Side-chain substitutions in a nanobody against ribosomal protein uL23

The target was large ribosomal subunit protein uL23: MNPRNVVIRPVVSEKSYALLAAGKYTFRVHDRAHKTQIRQAVEEIFGVRVLAVRTMNVKPKPKRRGHTSGHRRKWKKAVVQLHPDDSIELFEGQEA

The starting nanobody, numbered sequentially along its chain, was: QVQLVETGGGLVQAGGSLRLSCAASGRTISDYSMAWFRQAPGTEREFVALINKYGYAGYADSVKGRFVISRDNDKNMAYLQMNSLKSEDTAIYYCGASSGSPRGLPKRPSDIDYWGQGTQVTVSS

Structure prediction before any mutation:
């Protein structure tokens, strides 16, 4: 799988920001991406060494009266642990 | 062979902005990392910014938060938006292309396979 198609974008949230202190970076990834594909893609895209990858599926919010805009698809998140000497520079750090 | 031509340099007052363009010809830049370097008189050519073929950008500490590198593979162009310019930014700015740099991060002049001829940027105090 092409690295451009595996790693979609950084996830920027209060929780993901807190993980940076532990060397952990959070990304939205392709639904079908395996941990090995994610590791290889992150290493190639950012020029870093990846020690571990954890993936999880993010459920859309349940439908609620008044504010549900229809059915939304689950998306996949990956938390990537880098080697202690490596970092990923997120210029301006505002986008996910 | 890749040929690179920089444009957009000039004289600007401190605090001002300039946008440099790097037009590539001969081959598409889609498989290259692109970089900007600069050289003031009496100094070595120094790294300013890079953007790899995946769109990951990196910056020298002296320009972080002020400069933004980008690329447009369809137009075969790379750009450097320079904001909040300081007199210390006065230099000749060079566009570079690299296909084989370590980890795709061409931060050294030796990592660059093709250079443009440069464009002068002068920031008046």
């Amino acid at each position: 799988m092409n690295p451009r198609n595996v790693v979609i974008r950084p996830v920027v949230s209060e929780k993901s920001y807190a993980l940076l202190a532990a060397g952990k970076y959070t990304f939205r990834v392709h639904d079908r991406a395996h941990k090995t594909q994610i590791r290889q893609a992150v290493e190639e895209i950012f020029g870093v060494r990846v020690l571990a990858v954890r993936t999880m599926n993010v459920k859309p919010k349940p439908k609620r009266r008044g504010h549900t805009s229809g059915h939304r698809r689950k998306w996949k998140k990956a938390v990537v642990q880098l080697h202690p000497d490596d970092s990923i520079e997120l210029f301006e750090g505002q986008e996910a | 062979q890749v040929q690179l031509v920089e444009t957009g340099g000039g004289l600007v007052q401190a605090g001002g902005s300039l946008r440099l363009s790097c037009a590539a010809s001969g081959r598409t830049i889609s498989d290259y990392s692109m970089a900007w370097f600069r050289q003031a008189p009496g100094t070595e050519r120094e790294f300013v910014a890079l953007i790899n073929k995946y769109g990951y950008a990196g910056y020298a500490d002296s320009v972080k938060g002020r400069f933004v590198i980008s690329r447009d593979n369809d137009k075969n162009m790379a750009y450097l938006q320079m904001n909040s310019l300081k007199s210390e930014d006065t230099a000749i700015y060079y566009c570079g292309a690299s296909s084989g740099s370590p980890r795709g991060l061409p931060k050294r002049p030796s990592d660059i396979d093709y250079w443009g001829q440069g464009t002068q940027v002068t920031v008046s105090s």

All structures and binding effects described here were computed, not measured, and however plausible they remain predictions.

The first trial made the substitution Arg103Tyr in the binder's CDR3. The arginine lay against target Gly47 and hydrogen-bonded to its backbone, close to the like charge of target Arg49. In this variant, predicted recognition of the target was far poorer. No reliable binding mode emerged, perhaps because a broad, rigid ring could not fit where a flexible chain had lain.

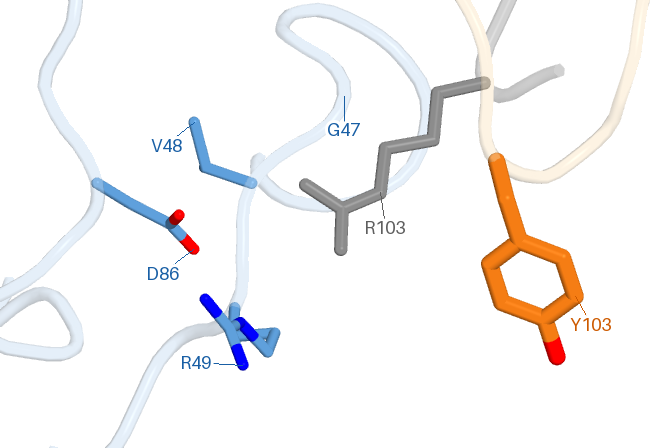
Arg103Tyr laid onto the earlier design's pose near target Gly47, Arg49 and Asp86, with the old side chain gray, the new one orange and target residues blue. Only one of the repeated predictions is pictured each time, with dashes for its possible hydrogen bonds; the text follows the consensus of the predictions, so the two can differ.

Leu105Arg, also in CDR3, replaced a leucine resting on target Gly47. Predicted affinity fell relative to the running best, still the starting design. The variant could not be placed with confidence; a long, charged side chain probably suited this contact less well than a compact hydrophobic one.

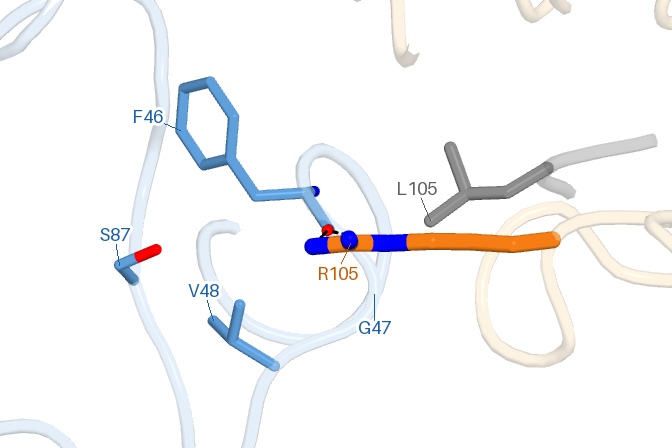
Leu105Arg beside target Phe46, Gly47 and Val48.

Gly55Asp/Tyr59Leu changed two CDR2 residues, neither in steady contact with the target. The pair was predicted to bind more tightly and became the running best. Asp55 made no lasting contact, Leu59 grazed target Glu89 and Gln94, and the backbone of binder Ile69 gained a hydrogen bond to Gln94. The binder may have settled closer to this target loop, but neither substitution could be credited alone.

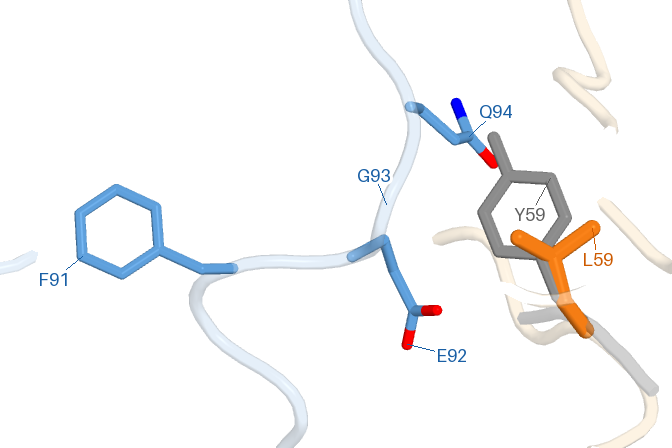
Tyr59Leu beside target Glu92, Gly93 and Gln94.

Tyr56Thr shortened a CDR2 residue that lay against target Phe46 and hydrogen-bonded to the backbone of target Glu89. Introducing it greatly lowered the predicted affinity, and no dependable complex was obtained. Threonine kept a hydroxyl group but presumably lacked the reach to join the helix bearing Phe46 to the loop bearing Glu89.

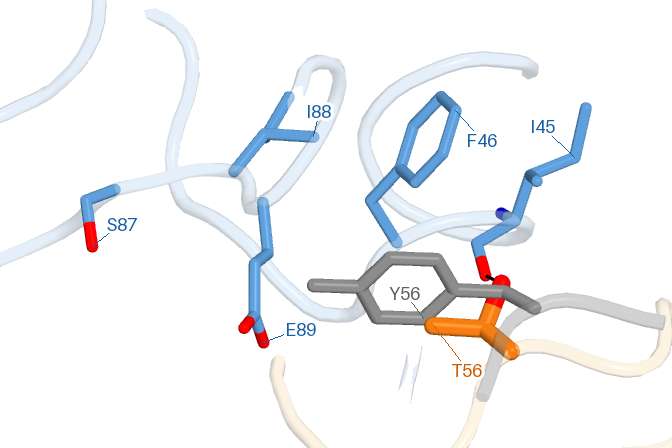
Tyr56Thr among target Phe46, Ile88 and Glu89.

Gly58Leu added a side chain where CDR2 had only brushed target Glu89. It was a predicted improvement for binding and was carried forward. Both Leu58 and binder Tyr56 now pressed against Glu89. The aliphatic stem of a glutamate offers some nonpolar surface, and covering it may have accounted for the gain.

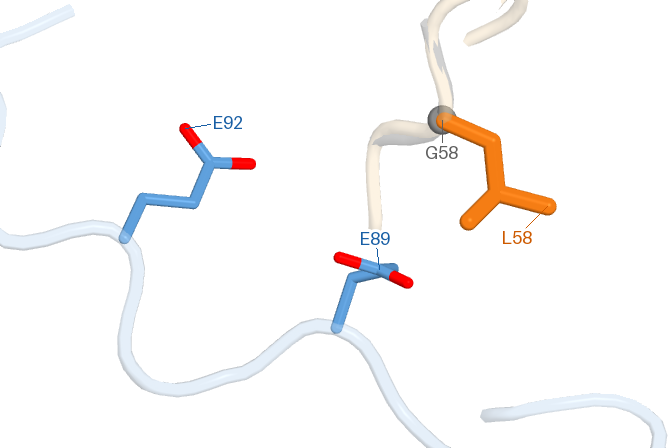
Gly58Leu beside target Glu89 and Glu92.

Ile29Leu/Lys53Ile altered a CDR1 residue with no steady target contact and a CDR2 residue whose backbone hydrogen-bonded to target Arg4. Modelled recognition of the target was poorer. Ile53 kept the backbone bond, Leu29 stayed clear of the target, and binder Leu105 gained contact with target Phe46. However, binder Arg103 lost a salt bridge to target Asp86 that was present in the running best. These distant changes suggested a small readjustment but did not show which substitution was responsible.

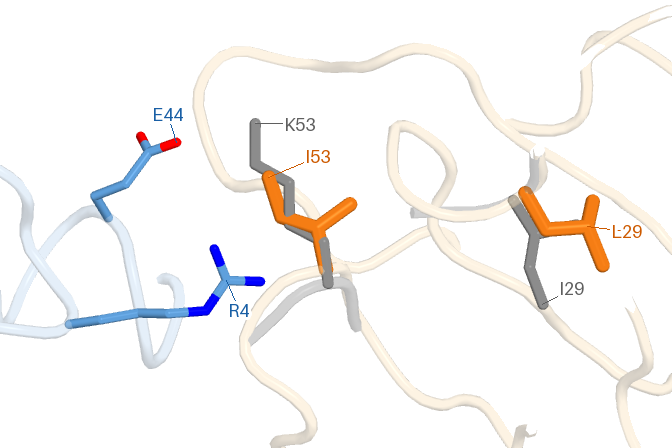
Lys53Ile and Ile29Leu, shown with target Arg4 and Glu44.

Tyr56Val returned to the binder tyrosine, which now touched target Phe46, Ile88 and Glu89 and retained its hydrogen bond to the Glu89 backbone. Computed affinity dropped sharply relative to the running best. No convincing bound arrangement was found, suggesting that hydrophobicity alone could not replace the ring's length and hydroxyl group.

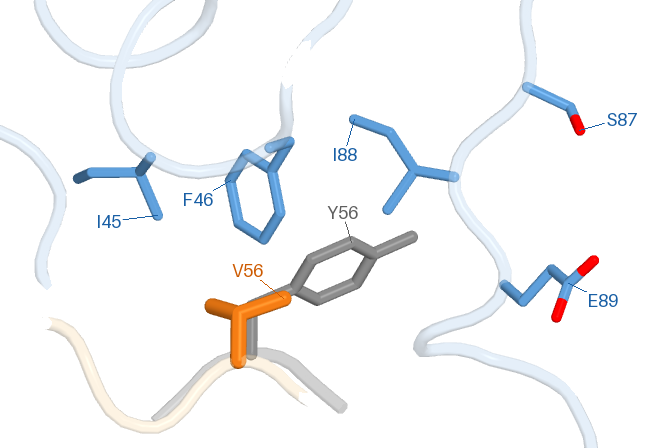
Tyr56Val among target Phe46, Ile88 and Glu89.

Ala57Arg lengthened a CDR2 residue that had no regular contact with the target. The variant was predicted to bind more tightly and became the running best. Arg57 lay along target Gly93 and Gln94, and its backbone hydrogen-bonded to Gln94. Binder Tyr56 also reached Gln94, while the backbone of framework Gly65 bonded to target Glu92. In exchange, binder Tyr56 and Leu58 lost their packing against Glu89, and Arg103 lost its hydrogen bond to target Gly47. Wider coverage of the target's C-terminal loop apparently outweighed these losses. Positive charge may have helped near this acidic stretch, although Arg57 formed no salt bridge.

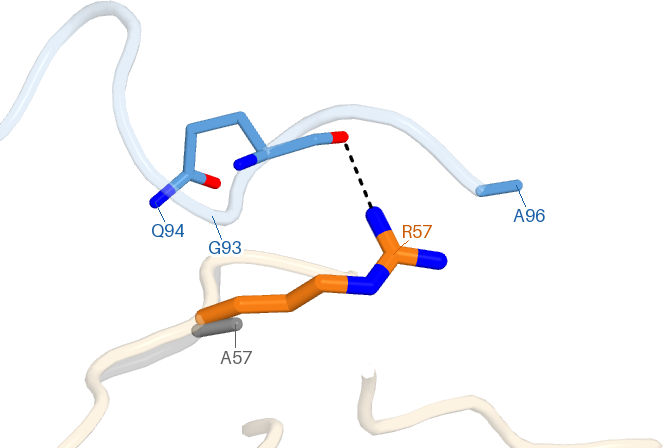
Ala57Arg beside target Gly93, Gln94 and Ala96.

Tyr54Lys replaced a CDR2 ring that contacted the target's helical residues Pro3, Arg4, Glu44 and Ile45 and hydrogen-bonded to Glu44. The substitution greatly reduced the expected affinity, leaving no trustworthy model of the complex. Lysine might in principle have paired with Glu44, but it probably could not supply the broad surface that spanned both helices.

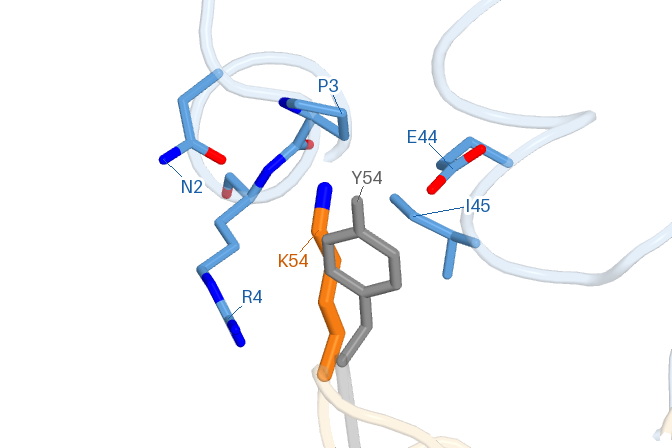
Tyr54Lys laid onto the earlier design's pose near target Pro3, Arg4, Glu44 and Ile45.

Tyr54Asn put a small, neutral amide in place of the same ring and its hydrogen bond to target Glu44. This was a large setback for predicted binding, and the binder's placement was again uncertain. Since asparagine can also donate hydrogen bonds, the result suggested that the size and reach of tyrosine mattered.

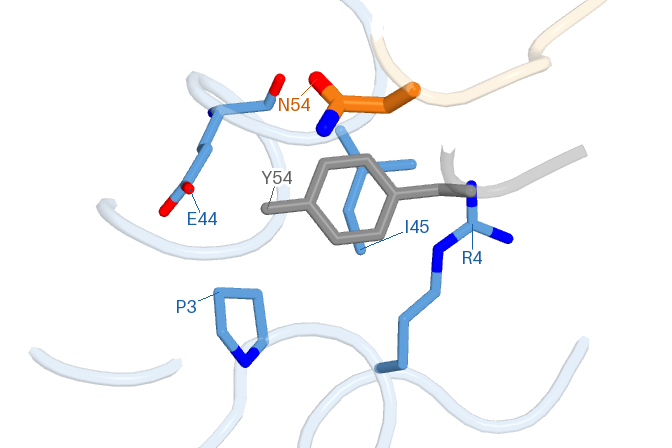
Tyr54Asn near target Pro3, Arg4, Glu44 and Ile45.

Ser30Trp/Leu105His combined a change in CDR1, where the serine skimmed target Arg4, with one in CDR3, where the leucine covered target Phe46 and Gly47. Predicted recognition was poorer. Despite its size, Trp30 made only a glancing contact with Arg4. His105 lay against Phe46 and hydrogen-bonded to its backbone but no longer covered Gly47. A preference for a nonpolar residue at binder position 105 would fit both this result and Leu105Arg, though Trp30 could have contributed.

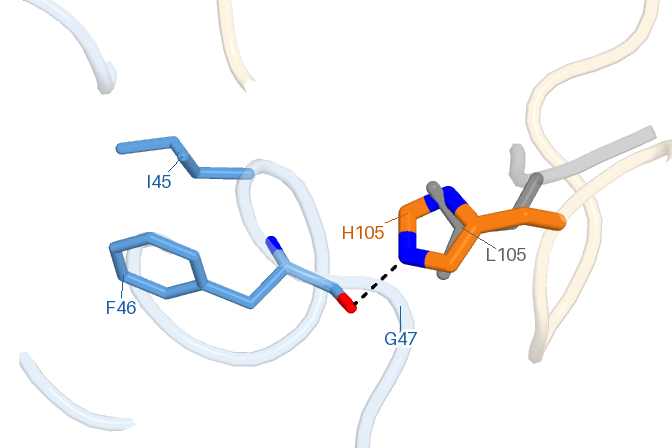
Leu105His beside target Ile45, Phe46 and Gly47.

Tyr56Asp placed an acid where the binder's ring now touched target Phe46, Ile88 and Gln94 and bonded to the Glu89 backbone. Predicted affinity fell steeply, and no well-defined complex resulted. Like threonine and valine, aspartate was probably too short, and its charge was also ill suited to a hydrophobic patch bordered by acidic residues.

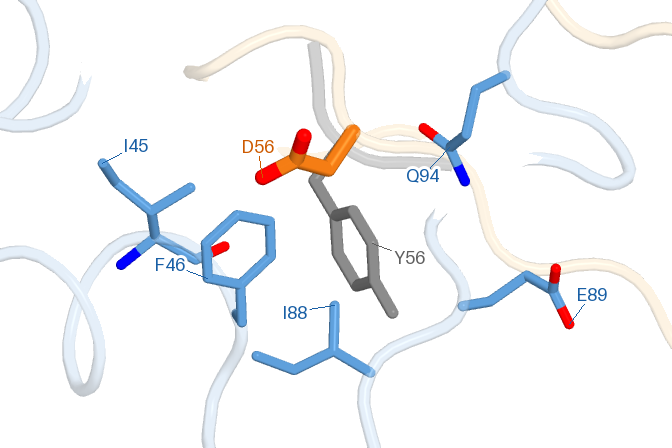
Tyr56Asp laid onto the earlier design's pose near target Phe46, Ile88, Glu89 and Gln94.

Tyr54Val/Leu59His replaced both the binder ring spanning the two target helices and a leucine that now rested on target Gly93. The pair was expected to bind far more weakly than the running best, and its position on the target was unresolved. Loss of Tyr54 was a likely cause, given the earlier trials there, but the effect of His59 could not be separated.

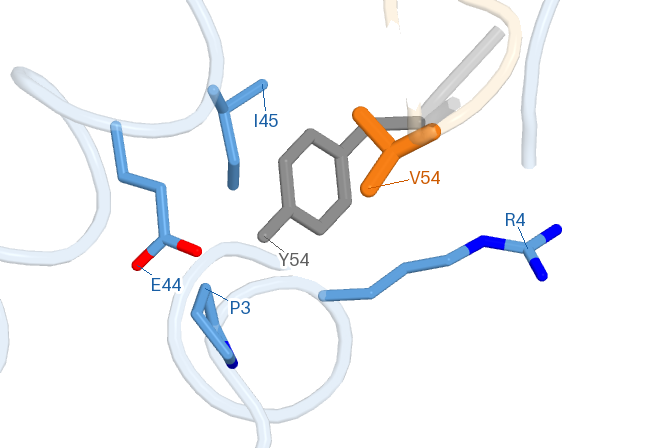
Tyr54Val near target Pro3, Arg4, Glu44 and Ile45.

Asn52Asp changed a CDR2 amide that hydrogen-bonded to the backbone of target Ile45. Introducing it greatly lowered the computed affinity, and no credible docking remained. The two side chains are nearly identical in shape, which pointed to chemistry: aspartate cannot donate a hydrogen bond to a backbone carbonyl, and it would bring negative charge near target Glu44.

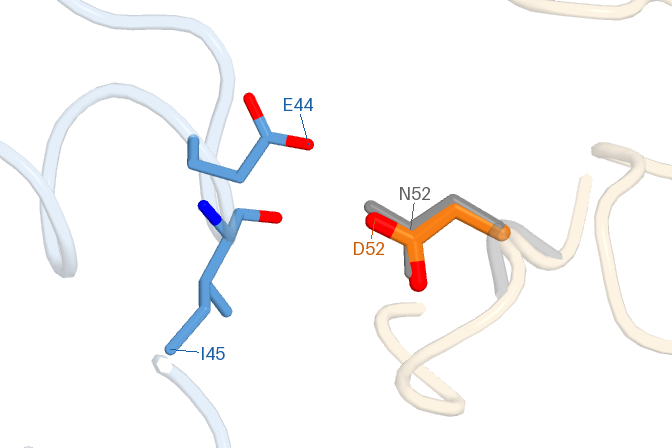
Asn52Asp laid onto the earlier design's pose near target Glu44 and Ile45.

Tyr56Val was tried again, now with Arg57 beside it in the binder and the tyrosine contacting target Phe46, Ile88, Glu89 and Gln94. It was a large setback for predicted binding. Val56 sat against target Ile45 and Phe46, but the binder had shifted. Binder Lys53 lost its backbone bond to target Arg4, and Arg57 lost both its bond to Gln94 and its packing there. The tyrosine therefore seemed to hold its neighbors in register as well as making contacts of its own.

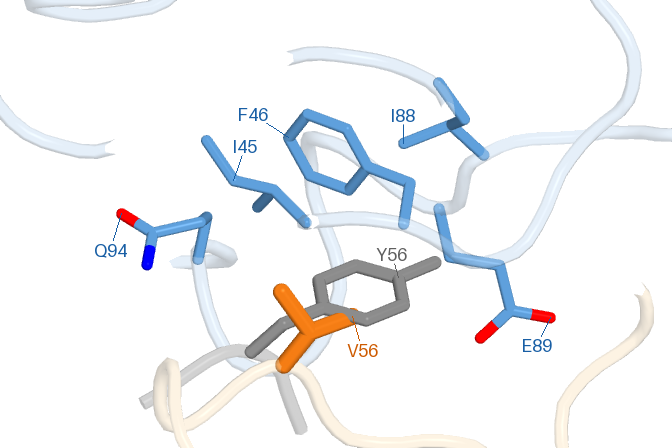
Tyr56Val among target Ile45, Phe46, Ile88, Glu89 and Gln94.

Ser30Lys/Arg103Ser changed the binder serine at the fringe of target Arg4 and the arginine that lay on target Gly47, salt-bridged to Asp86 and close to Arg49. Predicted recognition was essentially intact, and the running best was retained. Lys30 made no steady contact, Ser103 only grazed Gly47, and binder Tyr56 regained packing against target Glu89. Relief of repulsion from Arg49 may have offset the lost salt bridge. Arg103 thus appeared dispensable, at least alongside Lys30, which suggested that the earlier tyrosine had suffered from its own bulk.

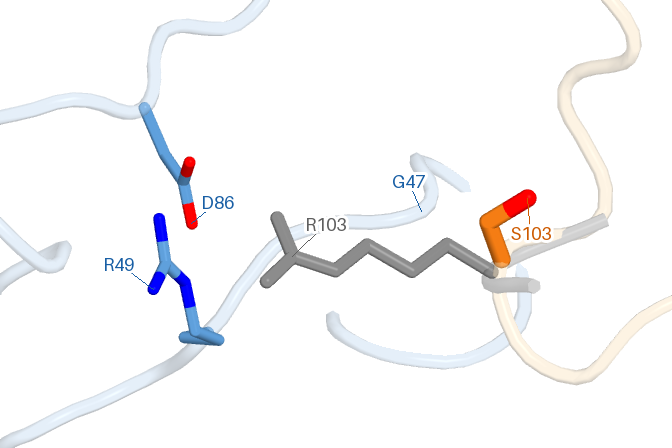
Arg103Ser beside target Gly47, Arg49 and Asp86.

The best design overall carried Gly55Asp/Ala57Arg/Gly58Leu/Tyr59Leu, all in CDR2. It was predicted to bind far better than the starting nanobody, with moderate confidence in the modelled interface.

Its sequence was: QVQLVETGGGLVQAGGSLRLSCAASGRTISDYSMAWFRQAPGTEREFVALINKYDYRLLADSVKGRFVISRDNDKNMAYLQMNSLKSEDTAIYYCGASSGSPRGLPKRPSDIDYWGQGTQVTVSS

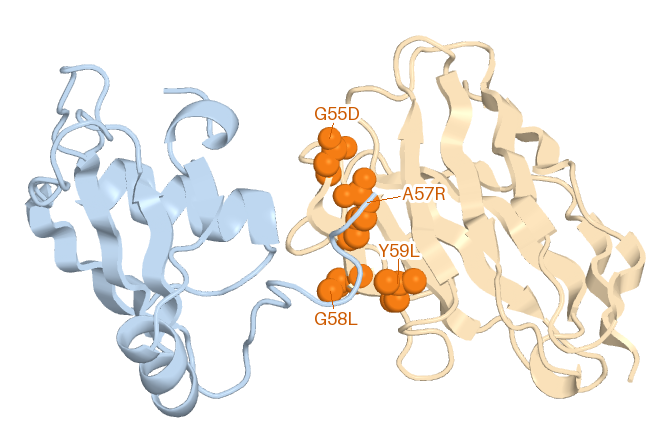
The whole final complex, with the target pale blue, the binder pale orange and the side chains that differ from the start as orange spheres.

For this target, the predictions favored a binder built around three CDR2 residues: a neutral hydrogen-bond donor, Asn52, at the backbone of target Ile45; Tyr54 across target Pro3, Arg4, Glu44 and Ile45; and Tyr56 reaching from target Phe46 to Ile88, Glu89 and Gln94. Predicted gains came from engaging the target loop from Glu89 to Gln94, with a long arginine at binder position 57, leucine at 58 (although its direct contact did not persist), and Leu59 introduced together with Asp55. In CDR3, the predictions favored nonpolar Leu105 over target Phe46 and Gly47, while position 103 accepted arginine or, together with Lys30, serine. They argued against an acid at binder position 52, smaller or charged replacements for Tyr54 and Tyr56, tyrosine at 103, and charged or polar residues at 105.